Antibody variants against the autoproteolytic subunit of DNA polymerase V

The starting design was an antibody Fv that sat on the autoproteolytic subunit of bacterial translesion DNA polymerase V, with its heavy-chain loops over a largely hydrophobic group of strands and its light chain against a more polar edge. All structures and binding effects described here were computed rather than measured.

Target: MKVTYLGSAEVPALLRKRVCIPLYSDKVSAGFPSPAQDFVEQTLDLNELCIQHPSATFFVRTQGDSMIEAGIHSGDVLIVDRSLEAKHGDIIIACIHGEMTVKVLELRPSVLLRPKNKAYPAIPITEDSGLEVFGVVTGVVRKFDR

Starting design: VH: QVQLQESGPGLVKPSETLSLTCTVSGFTYDWHFIHWVRQAPGKGLEWLGVIYPAADTRYNTPFTSRLTISVDTSKNQFSLKLSSVTAADTAVYYCARELHTSLPHWGQGTLVTVSS VL: EIVLTQSPDFQSVTPKEKVTITCRASQSVEKLVHWYQQKPDQSPKLLIKHASTLMSGIPSRFSGSGSGTDFTLTINSLEAEDAATYYCQQSYSYPWTFGQGTKLEIK

This is the structural model for those sequences.
Amino acid sequence: MKVTYLGSAEVPALLRKRVCIPLYSDKVSAGFPSPAQDFVEQTLDLNELCIQHPSATFFVRTQGDSMIEAGIHSGDVLIVDRSLEAKHGDIIIACIHGEMTVKVLELRPSVLLRPKNKAYPAIPITEDSGLEVFGVVTGVVRKFDR
Amino acid sequence: QVQLQESGPGLVKPSETLSLTCTVSGFTYDWHFIHWVRQAPGKGLEWLGVIYPAADTRYNTPFTSRLTISVDTSKNQFSLKLSSVTAADTAVYYCARELHTSLPHWGQGTLVTVSS
Amino acid sequence: EIVLTQSPDFQSVTPKEKVTITCRASQSVEKLVHWYQQKPDQSPKLLIKHASTLMSGIPSRFSGSGSGTDFTLTINSLEAEDAATYYCQQSYSYPWTFGQGTKLEIK
């Protein structure tokens, strides 16, 4: 799966806009005040939900189908945190053989990069592979066309 | 094996523009997070800024009006320009490549002296 | 801006002894602190990333610990080649900042 760098999540603190979207409850108070006020249980800011480390987080766009069994489709935006240490089973952005890719990192029993599509082979990693891990994928954003 | 090499003139006159180049080798791809760090003689390390793969930049606050970091992707060359220099800008200038928000790869540094 | 304060500024140390250098951040930086060694006329060398992860090729006598605001670099059994200046650096937020440095010399 090919990836294209989109940009960093970091913005100056004075320029950040916190977008709080109400989460509505199914429950309605007796006594019948405004339904919108009665329905709000909490607020959600997608940036706060999805981005733990703004200065270490960047976005990529994907192309291809090598990760469809992990729910990552062509055209998705991936949220990548470069401050995280990659662990066994993490979805990572890495360079191997001069190409940037998205794969699952497996460390046990041996080091390999695994696609999440059975049509693609796993890539064993040796000292000669030239593997560089750029970050851990922490989320996927997919906007559906209308 | 990543290698970085700084180059540029060692002497710059006050009020002129300091211009440096960092050449990155050992890679065949465009994804570099390149930082510039300087060190005045006998002093500590000072972070100047970073350029991201899409050529986005972030600068240290005192330098936002004077500093430009750019890239020529066809040559894998990164540039630093610092305008209106004074003697306070005399330092060894380093470029460094980031991985995992740390700096494992540094150039050897180049001394720039600002003097009449 | 996050200020990193190292202690001590300077230390003269007998070989084979344990050395401890501290770095205190003016606000929490989680584990996003890194330690560099710099010898005269050389570039900084990354020893430890993310507070405690020892870089490949660095002797095991080096270790790091801490999170939040307080961080420690430890050299167990100092060797002569460890004489250098040591810097901590935070990457939690821009601008990235370095501590003022700790110079170690051999007695």

H: and L: mark the antibody's heavy and light chains, and unprefixed residues belong to the target. Numbering is sequential along each chain.

In CDR-H1, H:W31 lay against V3, T4, Y5, F58, V60, I93, M100 and F134, while CDR-H2 ran along Y5, S8 and E10. CDR-H3 formed salt bridges from H:R97 to E132 and from H:E98 to R82, and set H:T101 against A56, R82 and S83. The light chain reached E10, H53, S55 and S83. Each round was compared with the parent sequence, meaning the best design up to that point.

Round 1 introduced H:R58→F in CDR-H2, which outperformed the starting design in silico and was carried forward. The arginine had hydrogen-bonded to the backbone of E10, whereas the phenylalanine rested against S8 and E10. Nearby, H:Y52 gained a hydrogen bond to R82, and H:F33 lost contact with Y5. A flat ring may have covered this stretch better than a flexible, charged chain.

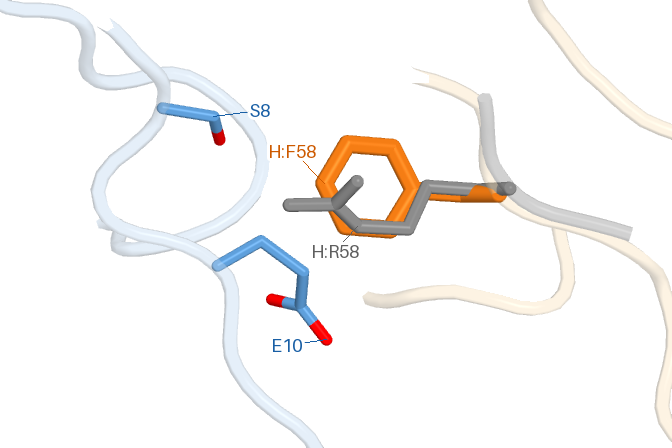
H:R58→F beside S8 and E10, with the old side chain in gray, the new one in orange and target residues in blue. Throughout, dashed lines are the polar contacts of just the one model drawn; the description keeps to bonds found in a majority of the models.

Round 2 combined H:Y29→H/H:H100→R, and the pair outperformed the parent sequence in silico, so both were kept. In CDR-H1, H:Y29 had by then no stable contact, but histidine reached C95, M100 and F134. In CDR-H3, arginine gave up a hydrogen bond to the V133 backbone and lay across R82, V133 and F134. Both mutations added coverage around F134, and this round alone could not separate their effects.

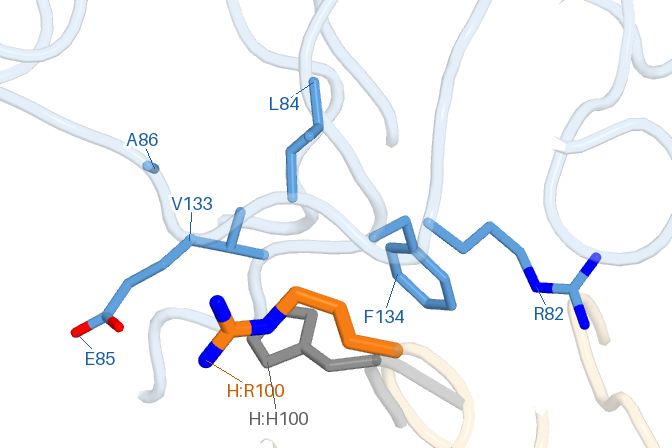
H:H100→R with R82, L84, E85, A86, V133 and F134.

In round 3, H:W31→Q/H:R100→V underperformed in silico by a wide margin. Of the tryptophan's broad footprint, glutamine retained only M100 and F134, and valine merely grazed the surface that arginine had covered. Replacing a large aromatic ring with a polar amide on a hydrophobic patch was a likely cost, though the valine may have contributed.

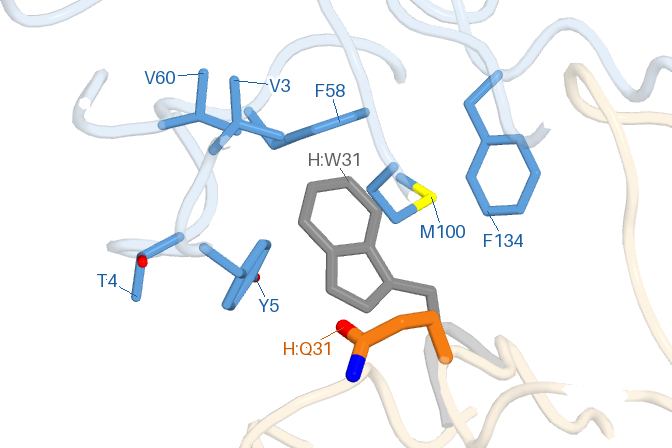
H:W31→Q with V3, T4, Y5, F58, V60, M100 and F134.

Round 4 tested H:D56→I/H:E98→L, which heavily underperformed the parent sequence in silico. In CDR-H2, isoleucine exchanged a hydrogen bond to the S8 backbone for contact with G7. Leucine still touched R82 but could not form the salt bridge. H:F33 also came away from R82 and H:L99 from F134, although H:R100 gained backbone hydrogen bonds. Leaving R82 without its acidic partner plausibly explained part of the loss.

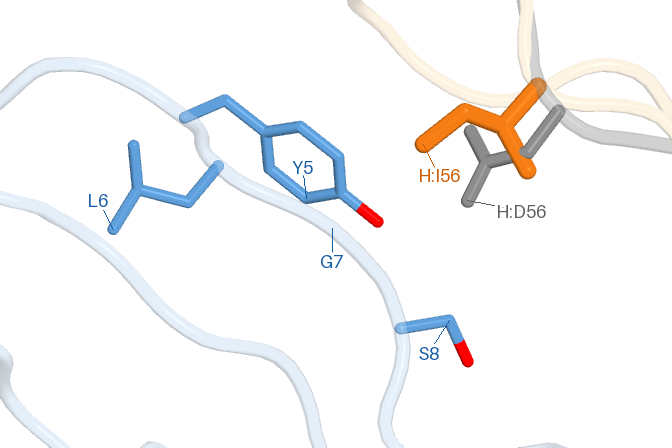
H:D56→I beside Y5, L6, G7 and S8.

With H:F58→K/H:T101→H, round 5 underperformed in silico. Lysine only brushed E10, V11 and P12, giving up the ring's packing against S8 and E10. Histidine kept the threonine's partners and added S55, but H:Y52 and H:R100 both lost interactions with R82. Either the missing ring or crowding near R82 could have been responsible.

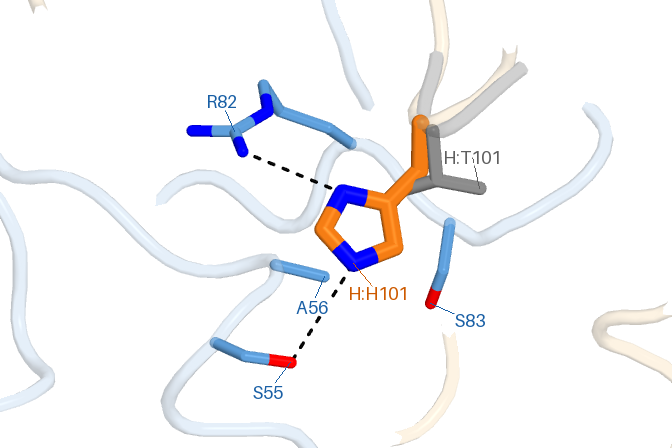
H:T101→H among S55, A56, R82 and S83.

Round 6 made the reversion H:R100→H, which roughly matched the parent sequence in silico, and arginine stayed. Histidine recovered the hydrogen bond to the V133 backbone while losing contact with R82 and F134. This even trade suggested that the gain in round 2 came mostly from H:Y29→H.

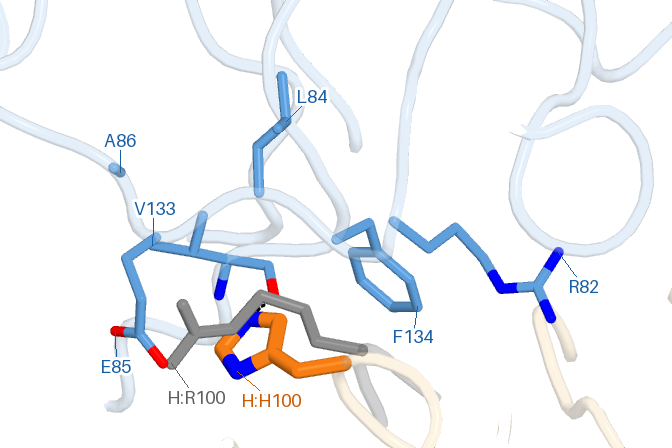
H:R100→H with R82, L84, E85, A86, V133 and F134.

H:T101→S, in round 7, came out about level in silico and was not kept. Serine touched only S83, releasing A56 and R82. Elsewhere, H:R100 left R82 and L:H50 met E85. The threonine's methyl group appeared dispensable when a small hydroxyl side chain remained.

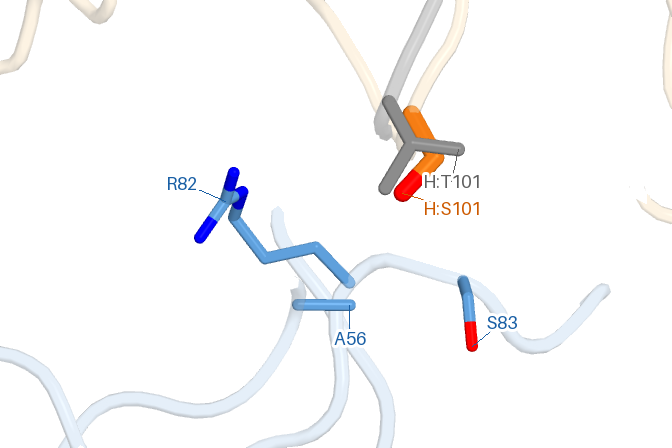
H:T101→S beside A56, R82 and S83.

Round 8 paired H:R97→K/L:Y92→L and made little difference in silico, leaving the parent sequence in place. Lysine preserved the salt bridge to E132. In CDR-L3, the hydrogen bond to S55 came from the antibody's backbone, which probably explained why leucine could stand in for tyrosine.

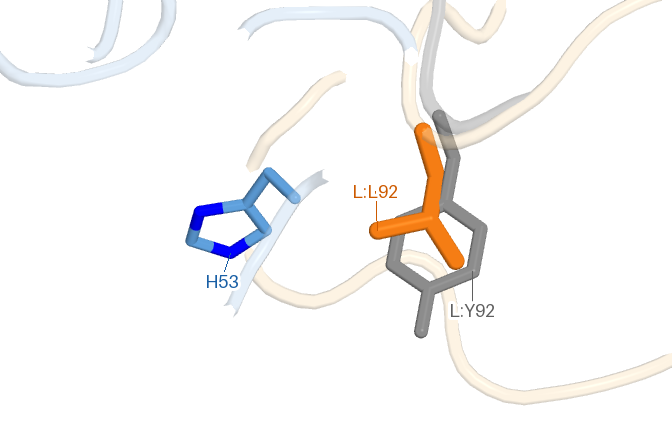
L:Y92→L near target residue H53.

The round 9 variant, H:F27→N/H:T101→D, underperformed in silico. In CDR-H1, asparagine lost what had been only a glancing contact with E132. Aspartate held S83 but not A56 or R82, and H:L99 slipped off F134. Similar losses had been tolerated in rounds 7 and 8, so contacts alone did not explain the result. The new charge may have been unfavorable, or H:F27 may have supported the shape of its loop.

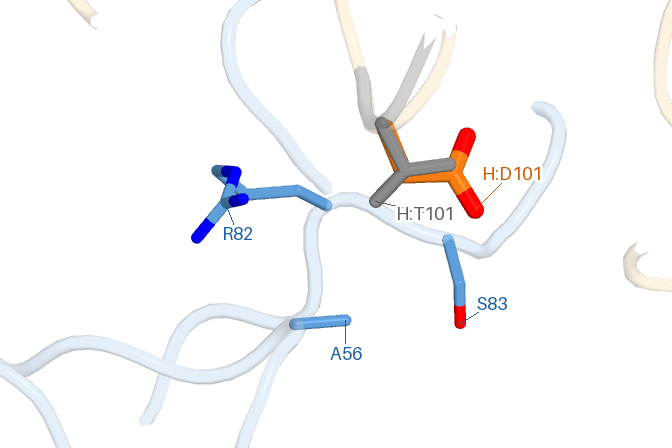
H:T101→D beside A56, R82 and S83.

Round 10 brought H:F27→K/H:W31→I, which underperformed the parent sequence in silico. Lysine added a salt bridge to E132, but isoleucine reached only M100 and F134, losing V3, Y5, F58, V60 and I93. Hydrophobic character without the reach of a ring seemed insufficient here, although the removal of H:F27 again complicated the reading.

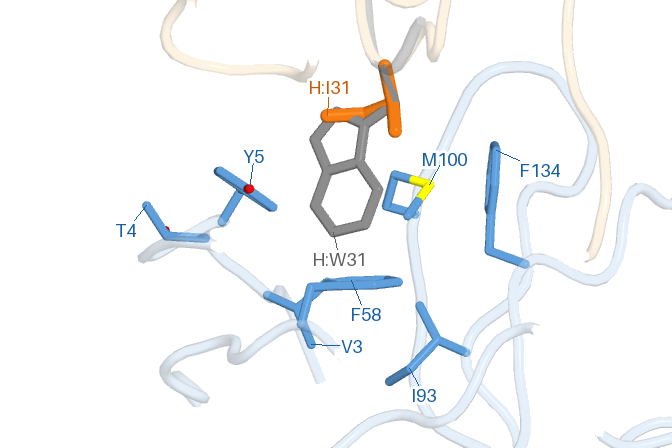
H:W31→I with V3, T4, Y5, F58, I93, M100 and F134.

In round 11, L:S93→D in CDR-L3 was on a par with the parent sequence in silico and was set aside. Serine had scarcely reached S55, and aspartate placed a negative charge near E10. Any repulsion was apparently small, perhaps because water screened it at the edge of the interface.

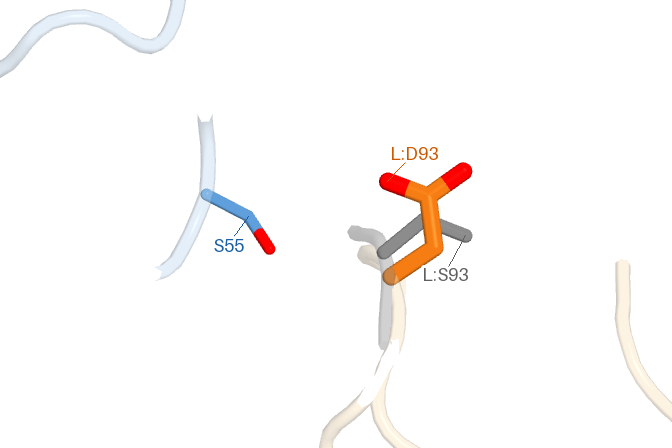
L:S93→D near S55.

Round 12 tried H:F58→Y, with essentially no change in silico, so phenylalanine remained. Tyrosine still lay against E10 and added hydrogen bonds to S8 and the E10 backbone. Those bonds brought no predicted advantage, consistent with the shared aromatic ring being the useful feature.

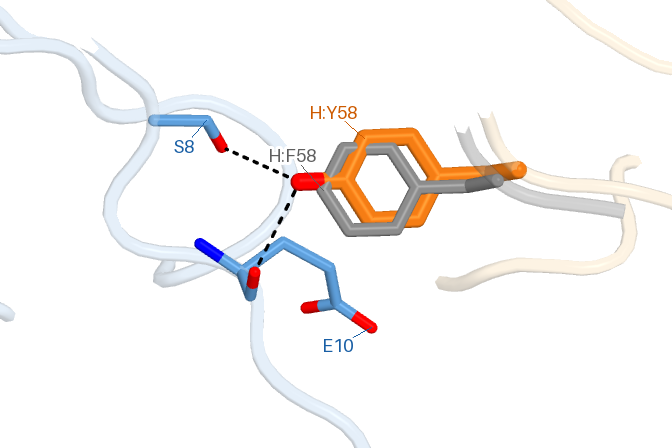
H:F58→Y beside S8 and E10.

H:W31→F/H:R97→D, in round 13, performed much like the parent sequence in silico and was not adopted. Phenylalanine kept the tryptophan's partners except I93, supporting the idea that this patch suited a large aromatic residue. Aspartate lost the salt bridge to E132, while H:E98 and L:Y94 gained contacts with R82 and H:R100 bonded to the L84 backbone. The bridge therefore looked either minor or replaceable.

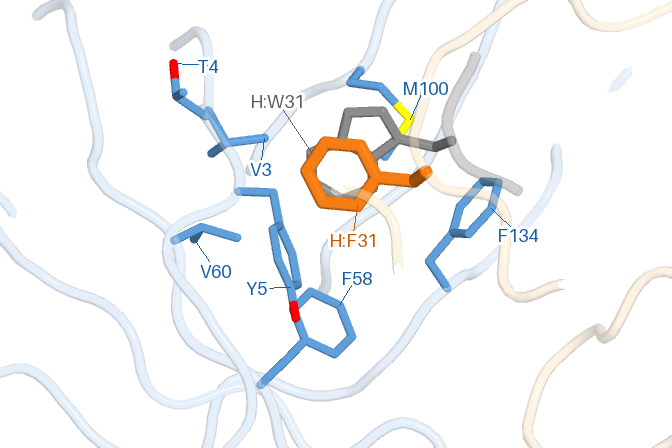
H:W31→F with V3, T4, Y5, F58, V60, M100 and F134.

Round 14 applied H:R97→H/L:L32→S and ran about even in silico, so the parent sequence stood. Neither new residue held a lasting contact, which removed both the E132 salt bridge and the CDR-L1 contact with S83. L:H50 moved against S83, possibly compensating for the leucine.

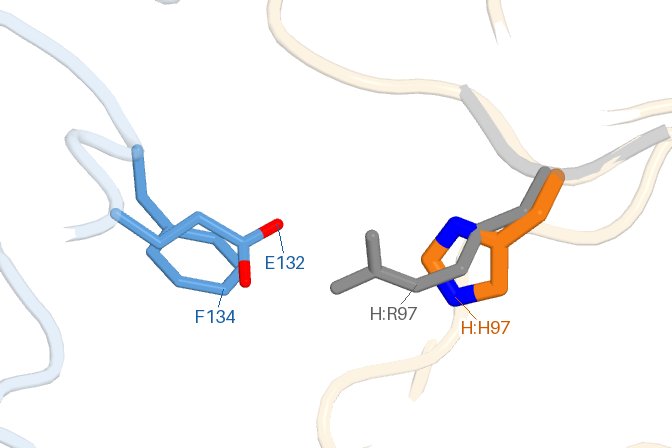
H:R97→H near E132 and F134.

In round 15, the CDR-H2 mutations H:Y52→N/H:D56→E outperformed the parent sequence in silico and were both carried forward. Asparagine stayed against Y5 but lost the tyrosine's contact with S8 and its hydrogen bonds to R82 and the S55 backbone. Glutamate preserved the bond to the S8 backbone, and L:H50 gained contact with E85. These contacts did not readily explain the improvement, and neither mutation was tested alone.

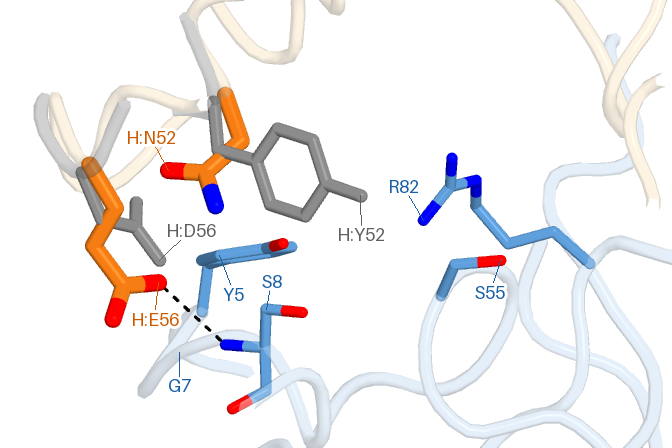
H:Y52→N/H:D56→E with Y5, G7, S8, S55 and R82.

Round 16 introduced H:E98→Y/H:R100→K, which sharply underperformed the new parent sequence in silico. Tyrosine lost the salt bridge to R82 and hardly touched it. H:R100 had by now formed a salt bridge with E85 and a hydrogen bond to the V133 backbone, whereas lysine made only faint contacts. H:F33 also left F58 and F134, and H:R97 parted from E132. As in round 4, removing H:E98 accompanied a large loss, though the disruption was too widespread to assign to one mutation.

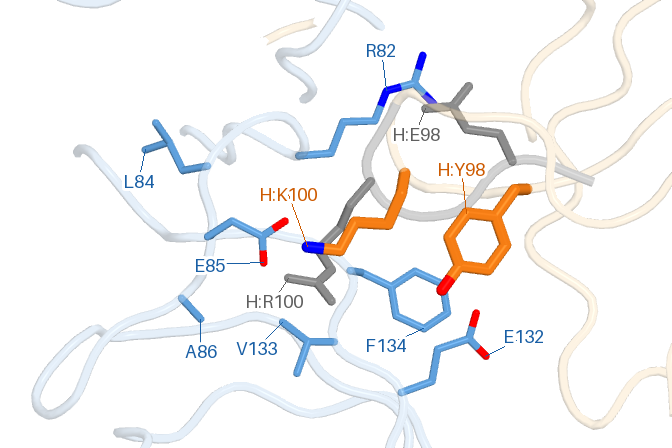
H:E98→Y/H:R100→K with R82, L84, E85, A86, E132, V133 and F134.

The best design overall came from round 15 and carried H:Y29→H/H:Y52→N/H:D56→E/H:R58→F/H:H100→R. It far outperformed the starting design in silico, and its interface was predicted with confidence.

Final design: VH: QVQLQESGPGLVKPSETLSLTCTVSGFTHDWHFIHWVRQAPGKGLEWLGVINPAAETFYNTPFTSRLTISVDTSKNQFSLKLSSVTAADTAVYYCARELRTSLPHWGQGTLVTVSS VL: EIVLTQSPDFQSVTPKEKVTITCRASQSVEKLVHWYQQKPDQSPKLLIKHASTLMSGIPSRFSGSGSGTDFTLTINSLEAEDAATYYCQQSYSYPWTFGQGTKLEIK

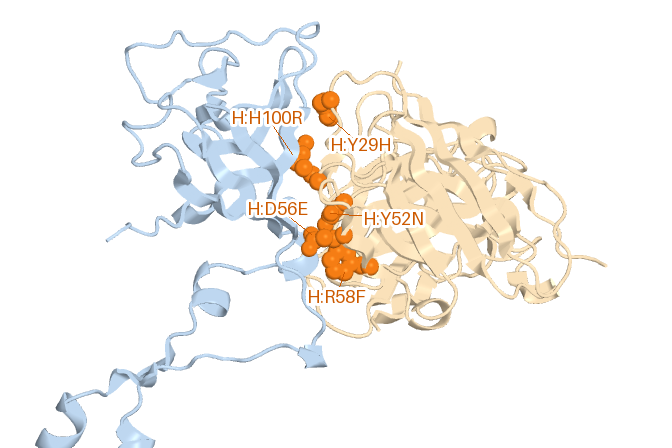
The whole final complex, with the target in pale blue, the antibody in pale orange and side chains that differ from the start as orange spheres.

Taken together, the predictions favored a binder that covered the hydrophobic strands around Y5, F58, M100 and F134 and supplied an acidic partner for R82. That meant tryptophan or phenylalanine at H:31 and glutamate at H:98, both inferred from paired mutations. They also favored an aromatic ring at H:58 against S8 and E10, histidine at H:29 near C95 and F134, and a small threonine or serine at H:101. Asparagine at H:52 and glutamate at H:56 were favored as a pair, and H:100 accepted arginine or histidine. H:97, L:32, L:92 and L:93 tolerated the substitutions tried.

The predictions argued against smaller, nonaromatic residues at H:31, loss of the acid at H:98 and basic residues at H:58. More tentatively, they disfavored bulk or charge at H:101, valine or lysine at H:100 and replacement of H:F27, all of which appeared only alongside another mutation. An added hydrogen bond or salt bridge was not by itself a reliable sign of stronger predicted binding.